# Mutating a nanobody against an Acinetobacter DUF6984 protein

The target is a DUF6984 domain-containing protein from Acinetobacter. The site is a set of β-strands and their neighboring loops, with a mix of acidic, polar and hydrophobic side chains.

Target sequence: MKLLTIDEIFIIKSLIEISQIKINIPVALDKCYSIPMNDGGMGSFKIIYPEEICSDFGELTTTGTQIDYSDHGKYVNIALFIDRNFIPREIDSFVGDSSSLTEPFKIENIKKIYLI

Starting nanobody (VHH): DVQLVESGGGLVQAGGSLRLSCAASGFTINLYYMYWGRQAPGKGREWVSFIRPYSGYTAYASSVKGRFTISRDNAKNTLYLQMNNLKPEDTALYYCAKANGGSSPANIASWGQGTQVTVSS

The two are predicted to dock like this:
């Protein structure tokens, strides 16, 4: 578990900014942590808050907001998942050919930010 | 109540095709990762395919890539698996699943009861 990086914070904020769903950020993101998910190294991570905000956050759903990201020519799609209280819990990263990301996220590799 | 009801299984000759359906109720399938998995006799459960919420990006296990196609009909709230060029090793109980989060297998939360596919040599 490590603090969210500047690049991870930018990704999360960008997905929130264009969302038509009201998103609740209970703690400043620079105080939050990431835990990698078991997705084959595609870059998905859990957002961990420094204090338990709600232990029963239910199932997670996506906001419909998307990032198109280029990992050295490989297409990557990044999405935000929120809980029943509209609190961000996961960033889901999907590499189009199902391979691993070559390196941690970089803001410069973002190609498009959009709402479906 | 989340329910997943698979249908469309049966006995088919090698080289044949089947289309499986998974009727979902109690949730909107377009909002979740949806999976097809299978379990052959004497083997562990393996994932077969999944479809991403909204965008509909798909992934396949290497053993079925190019032969199987996952899709969904949001108006009918139904997930499909088109299985072409079936082989005896595809014989298994096929089930659909709903995830409560991203693409990680740890997020799979609900399973259907399955539909049997038997491929004769």
């Amino acid at each position: 578990m490590k603090l969210l990086t500047i690049d991870e914070i930018f990704i999360i904020k960008s997905l929130i900014e264009i969302s038509q769903i009201k998103i609740n950020i209970p703690v400043a993101l620079d105080k939050c942590y990431s835990i990698p998910m078991n997705d084959g190294g595609m870059g998905s991570f859990k957002i961990i808050y420094p204090e338990e905000i709600c232990s029963d956050f239910g199932e997670l759903t996506t906001t419909g907001t998307q990032i198109d990201y280029s990992d050295h020519g490989k297409y990557v799609n990044i999405a935000l998942f929120i809980d029943r209280n509209f609190i961000p819990r996961e960033i889901d990263s999907f590499v189009g050919d199902s391979s691993s990301l070559t390196e941690p996220f970089k803001i410069e590799n973002i190609k498009k930010i959009y709402l479906i | 109540d989340v329910q997943l009801v698979e249908s469309g299984g049966g006995l088919v000759q090698a080289g044949g095709s089947l289309r499986l359906s998974c009727a979902a109720s109690g949730f909107t399938i377009n909002l979740y990762y949806m999976y097809w998995g299978r379990q052959a006799p004497g083997k562990g459960r393996e994932w077969v395919s999944f479809i991403r919420p909204y965008s509909g990006y798909t992934a396949y296990a290497s053993s079925v890539k190019g032969r199987f196609t996952i899709s969904r009909d949001n108006a009918k709230n139904t997930l499909y698996l088109q299985m072409n060029n079936l082989k005896p090793e595809d014989t298994a109980l096929y089930y659909c699943a709903k995830a409560n989060g991203g693409s990680s297998p740890a997020n799979i939360a609900s399973w259907g009861q399955g539909t049997q596919v038997t491929v004769s040599s």

Every structure and binding outcome here is computed, and none has been checked by experiment. Residues are numbered sequentially along each chain, not by an antibody scheme. Each design is built on, and compared with, the working design, meaning the best so far.

## F50Y

The nanobody's Phe50, in CDR2, rests against target Phe94. With tyrosine there, predicted affinity increases, and F50Y enters the working design. Tyr50 keeps the same aromatic partner, so the contacts don't explain what the hydroxyl adds.

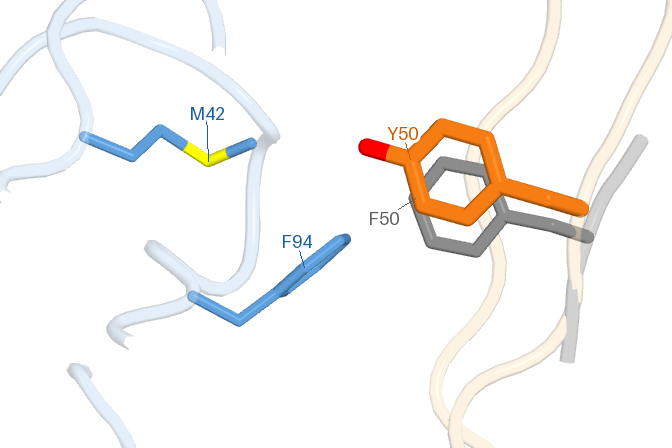
F50Y beside target Met42 and Phe94, with the old side chain in gray, the new one in orange and target residues in blue. In every panel, a dashed line is a polar contact in that particular model; the text goes by what most predictions agree on, which may be fewer bonds.

## R52Q

Arg52 in CDR2 forms a salt bridge with target Asp92, hydrogen-bonds to Asn77 and to the backbone of both residues, and lies against Asn77 and Phe94. Glutamine lowers predicted affinity, so the working design stands.

Gln52 retains a hydrogen bond to target Asn77 and contact with Phe94, while the binder's Ser103 and Ser104 gain hydrogen bonds. These apparently fail to make up for the lost salt bridge and backbone bonds.

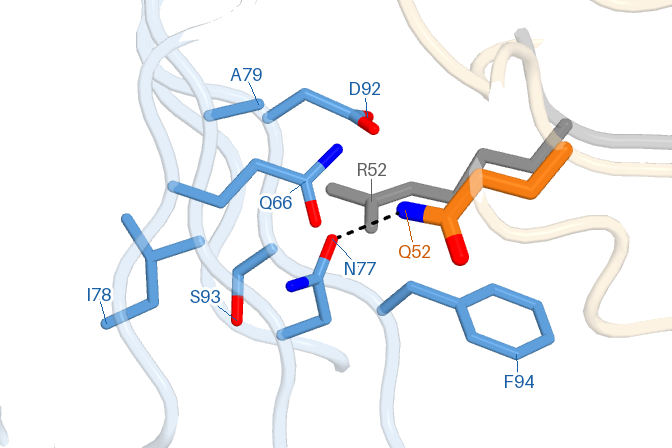
R52Q with target Asn77, Asp92 and Phe94.

## Y54F/N100Y

Tyr54 in CDR2 touches target Thr62, Gly64 and Ile116, and Asn100 in CDR3 sits against target Glu59. By the model, this design is much less likely to bind, and it is dropped. It has no reliable placement on the target, so either the missing hydroxyl at 54 or the added bulk at 100 could be responsible.

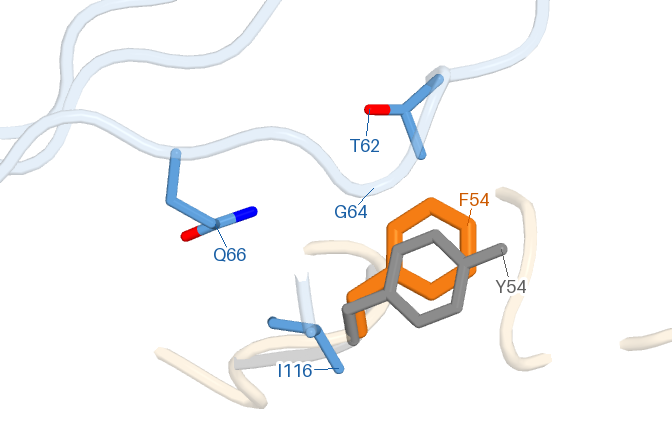
Y54F laid onto the earlier design's pose, near target Thr62, Gly64 and Ile116.

## Y33A/G101H

In CDR1, Tyr33 lies against target Phe81 and Asp92 and hydrogen-bonds to the latter. Gly101 in CDR3 only grazes target Leu60, Phe81 and Glu90. Predicted affinity falls sharply, and neither mutation is kept. The model cannot settle on a bound arrangement. Removing a hydrogen-bonding ring and restricting a flexible glycine are both plausible costs.

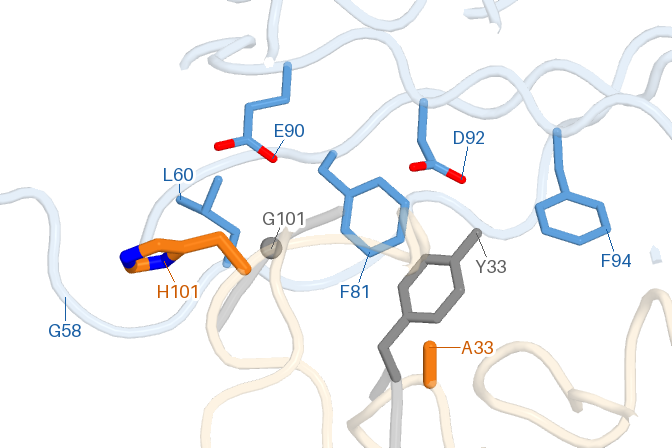
Y33A and G101H among target Leu60, Phe81, Glu90 and Asp92.

## Y54V/G101D

Valine replaces the binder's Tyr54, which covers target Thr62, Gly64 and Ile116, and aspartate replaces Gly101, near target Leu60, Phe81 and Glu90. The result is a large decrease in predicted affinity, and the pair is discarded. The pose is uncertain, but valine may be too short to fill in for the ring, and the new carboxylate may repel target Glu90.

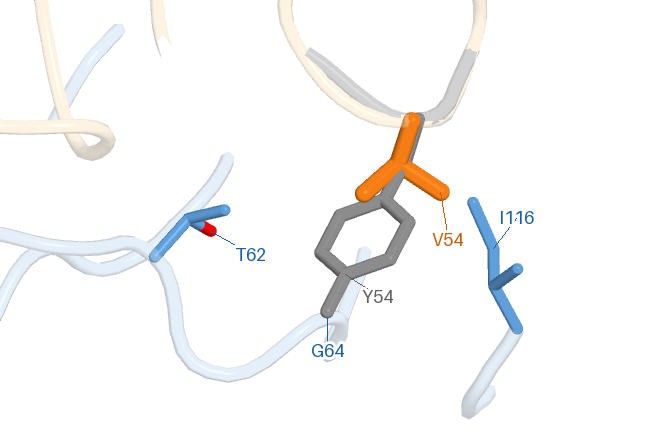
Y54V overlaid on the earlier pose, with target Thr62, Gly64 and Ile116.

## S103K

Ser103 in CDR3 uses its backbone to hydrogen-bond to target Asp92. Lysine makes the nanobody less likely to bind, by the model, so this design is set aside. With no dependable pose, there are no contacts to explain the decrease.

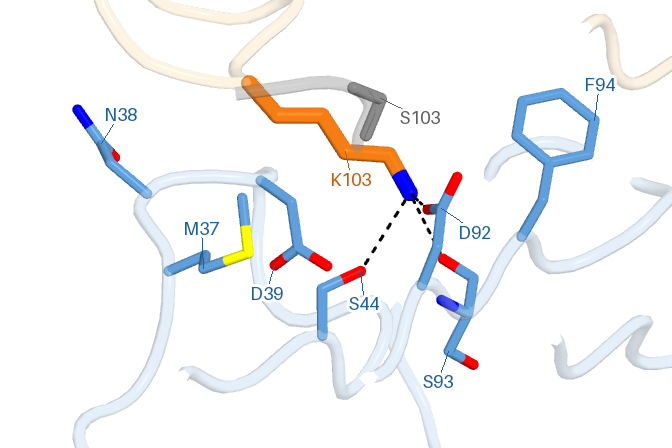
S103K near target Asp39, Ser44 and Asp92.

## S55I/S103K

Ser55 in CDR2 scarcely reaches target Ile116, while the binder's Ser103 has its backbone bond to target Asp92. Predicted affinity increases greatly, and both mutations join the working design.

Lys103 forms salt bridges with target Asp39 and Asp92, hydrogen-bonds to Ser44 and the Ser93 backbone, and runs along Asp39, Met42 and Phe94. The binder's Ile55 meets target Asn77, and its Tyr57 gains contact with target Gly96. Lysine looks well suited to an acidic pocket with greasy walls, yet it lowers predicted affinity on its own. Perhaps Ile55 steadies a pose in which the lysine can use that pocket, though S55I is not tested alone.

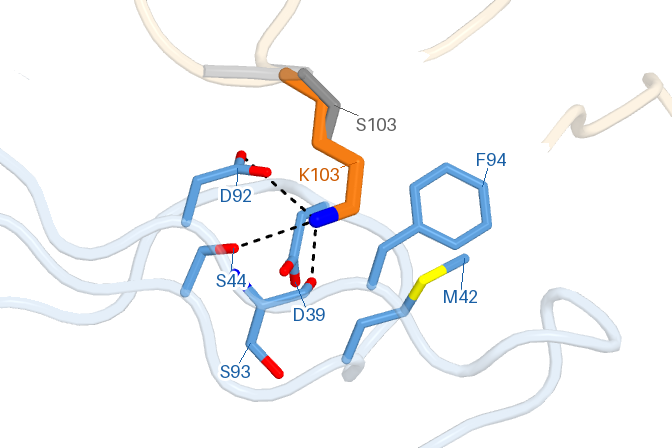
S103K with target Asp39, Met42, Ser44, Asp92 and Phe94.

## Y57G

The ring of Tyr57 in CDR2 contacts target Tyr75, Phe94 and Gly96. Removing it leaves predicted affinity essentially unchanged, and the working design keeps tyrosine. Gly57 just brushes target Phe94, which also loses its contact with the binder's Tyr33. The ring at 57 seems to contribute little on balance, despite the surface it covers.

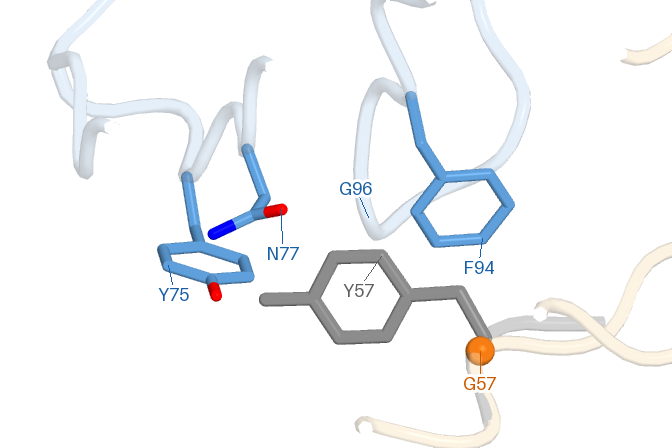
Y57G beside target Tyr75, Phe94 and Gly96.

## G102M/P105M

In CDR3, the Gly102 backbone hydrogen-bonds to target Glu90, and Pro105 leans on target Asn38. The model rates the double methionine design far less likely to bind, and it goes no further.

Met102 keeps the backbone bond and adds packing against target Met37, Ser44, Phe45, Glu90 and Asp92, but Met105 finds no stable partner. The binder's Asn100 and Lys103 lose backbone bonds to target Leu60 and Asp92, respectively, and its Tyr33 leaves target Phe94. Glycine and proline strongly influence loop shape, so the new packing probably comes at the price of a distorted CDR3.

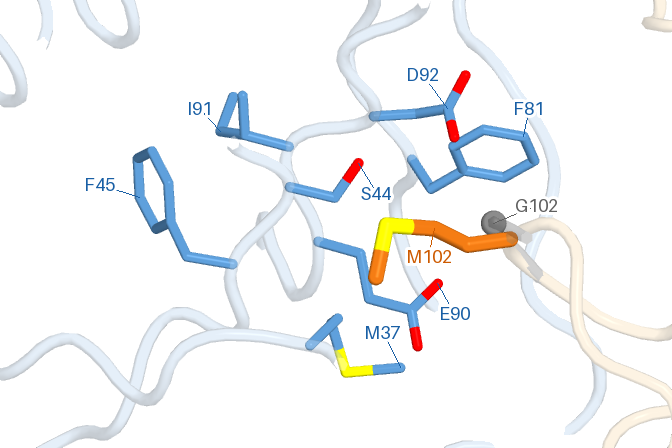
G102M among target Met37, Ser44, Phe45, Glu90 and Asp92.

## Y33L/Y54R

The binder's Tyr33 hydrogen-bonds to target Asp92 and touches Phe94, and its Tyr54 sits on target Thr62 and Ile116. Predicted affinity drops steeply, so both tyrosines stay. No trustworthy pose emerges. Leucine cannot supply the hydrogen bond, and arginine puts a charge by an uncharged patch, so either could contribute.

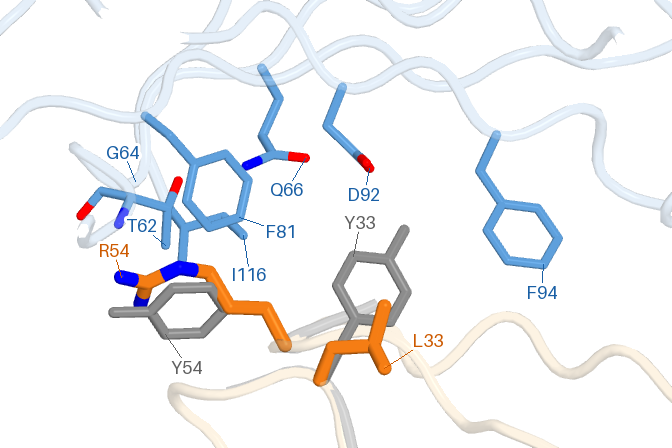
Y33L and Y54R placed on the earlier pose, with target Thr62, Asp92, Phe94 and Ile116.

## R52Q/S104E

The binder's Arg52 still bridges to target Asp92 and engages Asn77 and Phe94. Ser104 in CDR3 makes only glancing contact with target Met37 and Asn38. Together these mutations raise predicted affinity, and both are carried forward.

Gln52 hydrogen-bonds to target Asn77 and touches Phe94. Glu104 settles against target Met37 and Asn38, bonds to the Asn38 backbone and forms a salt bridge with Lys46, although it lies near the like-charged Glu90. The binder's Ile55 gains contact with target Ile116, while its Lys103 loses the backbone bond to target Asp92.

Why does the pair differ from R52Q alone? Glu104 may outweigh the loss, or arginine may matter less now that Lys103 also pairs with target Asp92. This design cannot separate the two explanations.

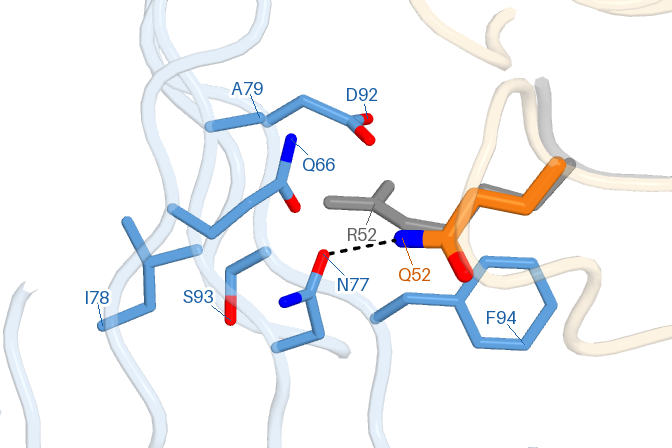
R52Q beside target Gln66, Asn77, Asp92 and Phe94.

## Y33A/G101F

The binder's Tyr33 now contacts target Phe81, Asp92 and Phe94, with its hydrogen bond intact, and its Gly101 skims target Leu60, Phe81 and Glu90. Binding becomes far less likely in the model, and the design is rejected. Its placement is unreliable. As with Y33A/G101H, the lost ring and the crowded glycine position are both suspects.

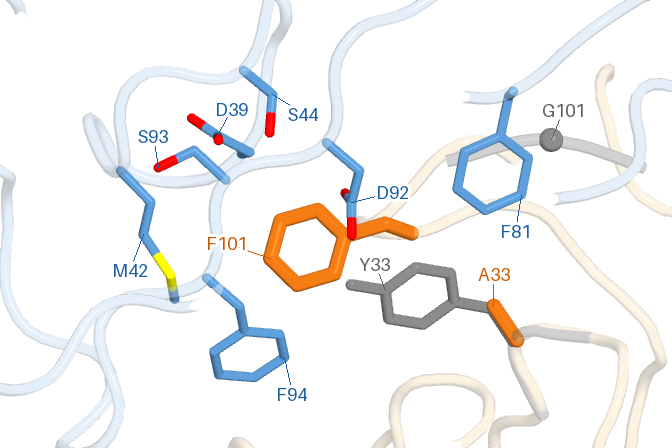
Y33A and G101F superimposed on the earlier pose, near target Phe81, Asp92 and Phe94.

## K103R/P105R

In CDR3, Lys103 bridges target Asp39 and Asp92 alongside Met42 and Phe94, and Pro105 touches target Asn38. Two arginines bring a large loss of predicted affinity and are not adopted.

Arg103 preserves the salt bridges and hydrogen bonds but no longer packs against target Asp39 or Met42. Arg105 makes no lasting contact, and neighboring Glu104 loses its packing with target Met37 and its bond to the Asn38 backbone. Keeping the charge pairs is evidently not enough. The broader arginine tip, the loss of proline's rigidity, or both may spoil the fit.

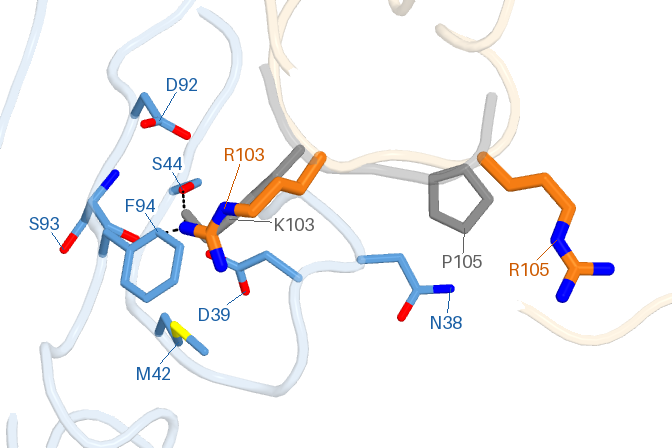
K103R and P105R with target Asn38, Asp39, Met42 and Asp92.

## N100S/E104A

The binder's Asn100 touches target Glu59 and shares a backbone hydrogen bond with Leu60, while its Glu104 engages target Met37, Asn38 and Lys46. Predicted affinity decreases, leaving the working design as it is.

Ser100 makes the same contacts as asparagine, whereas Ala104 hardly reaches the target. That points to the lost glutamate interactions as the likelier cause, though the mutations are not tested separately. The binder's Lys103 regains its backbone bond to target Asp92, apparently too little to compensate.

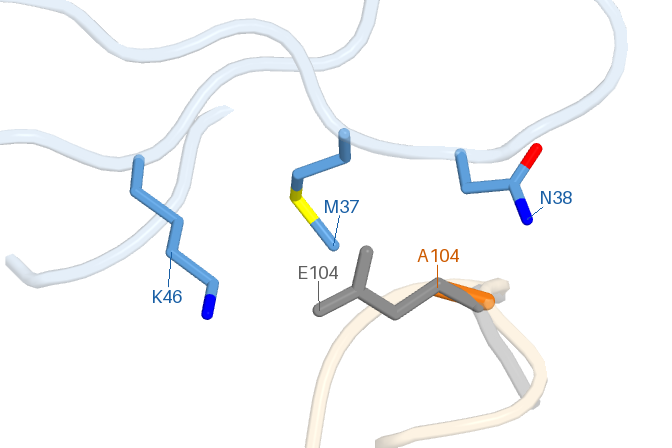
E104A next to target Met37, Asn38 and Lys46.

## K98Y/K103Q

Both CDR3 lysines form salt bridges, Lys98 with target Glu59 and Lys103 with target Asp39 and Asp92. The model finds this design less likely to bind, and the lysines remain.

Tyr98 has no consistent partner, and the binder's Asn100 loses its backbone bond to target Leu60. Gln103 still fits against target Asp39 and Phe94 and hydrogen-bonds to Asp92 and the Ser93 backbone. Neutral hydrogen bonds seem an incomplete substitute for charge pairing on this acidic surface.

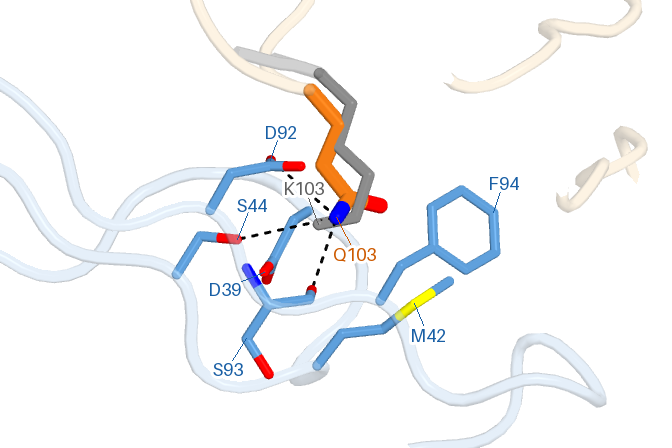
K103Q among target Asp39, Asp92, Ser93 and Phe94.

## Q52D/I55V

In CDR2, Gln52 bonds to target Asn77 and touches Phe94, and Ile55 meets target Ile116. Shortening both reduces predicted affinity, so neither change is retained.

Asp52 stays against target Phe94 but loses the hydrogen bond, and may be repelled by target Asp92. Val55 only grazes target Asn77 and Tyr114, while the binder's Tyr54 shifts from target Ile116 toward Gln66, Ala79 and Phe81. Uncovering that hydrophobic isoleucine may add to the cost.

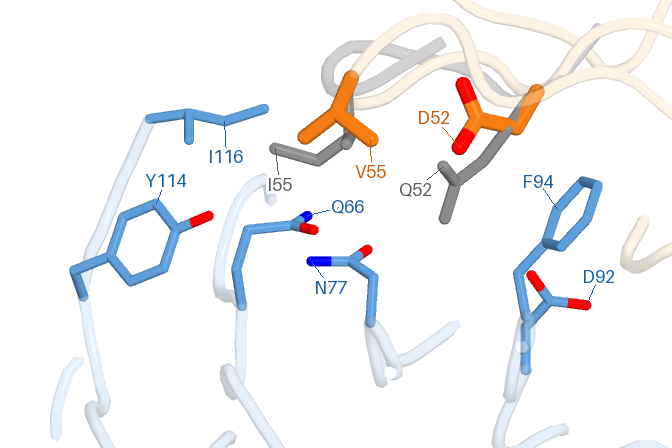
Q52D and I55V with target Asn77, Phe94, Tyr114 and Ile116.

## G101M

The binder's Gly101 has only faint contact with target Leu60, Phe81 and Glu90. Methionine alone cuts predicted affinity sharply, and glycine stays.

Met101 reaches target Phe57 and Leu60, but the rest of CDR3 loosens. Gly102 loses its backbone bond to target Glu90, Lys103 its packing with target Met42, and Glu104 its packing with target Asn38. Glycine probably permits a loop shape that side chains disturb, which also fits the paired designs with histidine, aspartate and phenylalanine here.

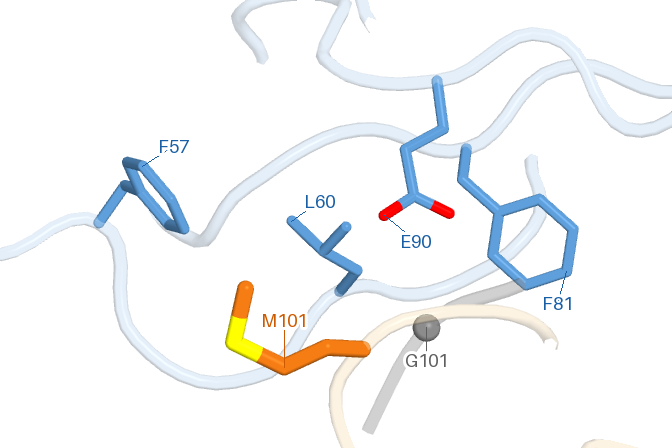
G101M near target Phe57, Leu60, Phe81 and Glu90.

## Y33V/I55T

Valine takes the place of the binder's Tyr33, against target Phe81, Asp92 and Phe94, and threonine replaces its Ile55, against target Ile116. Modeled affinity is much lower, and the pair is left behind. There is no credible pose to inspect, but valine lacks tyrosine's reach and hydroxyl, and threonine offers less hydrophobic surface than isoleucine.

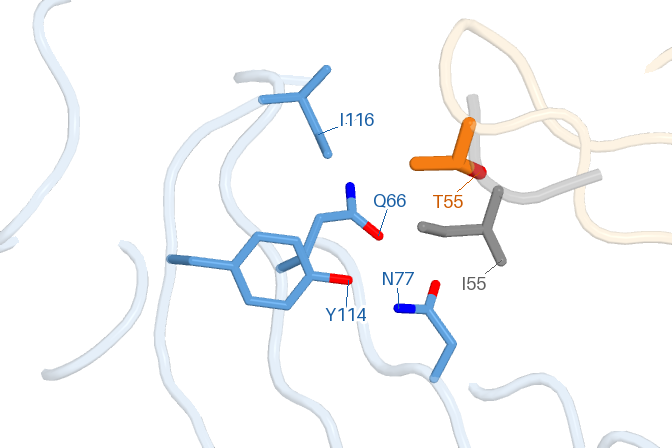
I55T beside target Asn77, Tyr114 and Ile116.

## Y33L/Y57W

Both binder tyrosines touch target Phe94. Tyr33 also contacts target Phe81 and Asp92, and Tyr57 contacts target Asn77 and Gly96. By the model, this design is far less likely to bind, and it is not kept. Its pose is unresolved. Since position 57 tolerates glycine and every design lacking Tyr33 fares badly, Y33L is the stronger suspect, although tryptophan could also be too bulky.

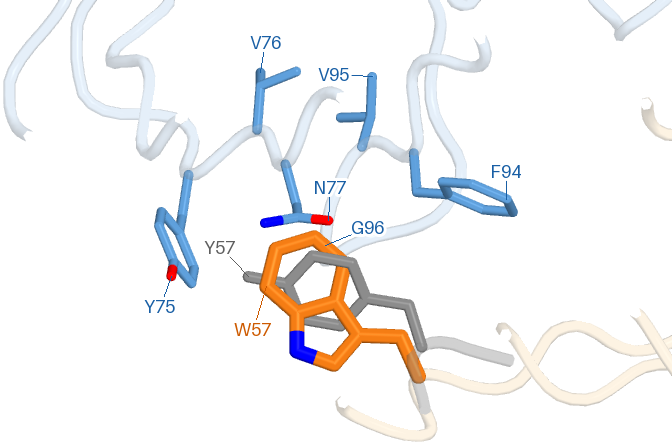
Y57W with target Tyr75, Asn77, Phe94 and Gly96.

## The resulting nanobody and what the target favors

The best design overall carries F50Y/R52Q/S55I/S103K/S104E. Its predicted affinity is far above that of the starting nanobody, and its interface is modeled with confidence.

Final sequence: DVQLVESGGGLVQAGGSLRLSCAASGFTINLYYMYWGRQAPGKGREWVSYIQPYIGYTAYASSVKGRFTISRDNAKNTLYLQMNNLKPEDTALYYCAKANGGKEPANIASWGQGTQVTVSS

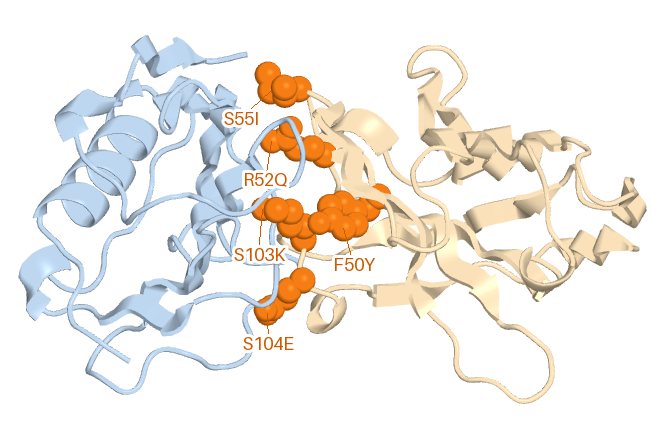
The whole final complex, with the target in pale blue, the nanobody in pale orange and side chains that differ from the start as orange spheres.

The predictions favor a CDR3 that complements the target's charges. Lys103 sits between target Asp39 and Asp92, Lys98 pairs with target Glu59, and Glu104 pairs with target Lys46. Context matters, since Lys103 is favored only in designs that also change Ser55, and Gln52 only once Ile55, Lys103 and Glu104 are present.

In the other loops, they favor aromatic and hydrophobic side chains with well-placed hydrogen bonds. Tyr33 engages target Phe81, Asp92 and Phe94, Tyr50 rests on target Phe94, Gln52 bonds to target Asn77, and Tyr54 and Ile55 cover target Ile116. Tyr32 contacts target Glu59 and Thr61 but is never varied, while the ring at binder position 57 appears dispensable.

The clearest thing to avoid, by the model, is a side chain at binder position 101. Replacing the binder's Tyr33, Tyr54, Gly102 or Pro105 also looks costly, though that evidence comes only from paired mutations. Overall, the predictions favor preserving the shape and existing contacts of CDR3 over adding bulk to gain new ones.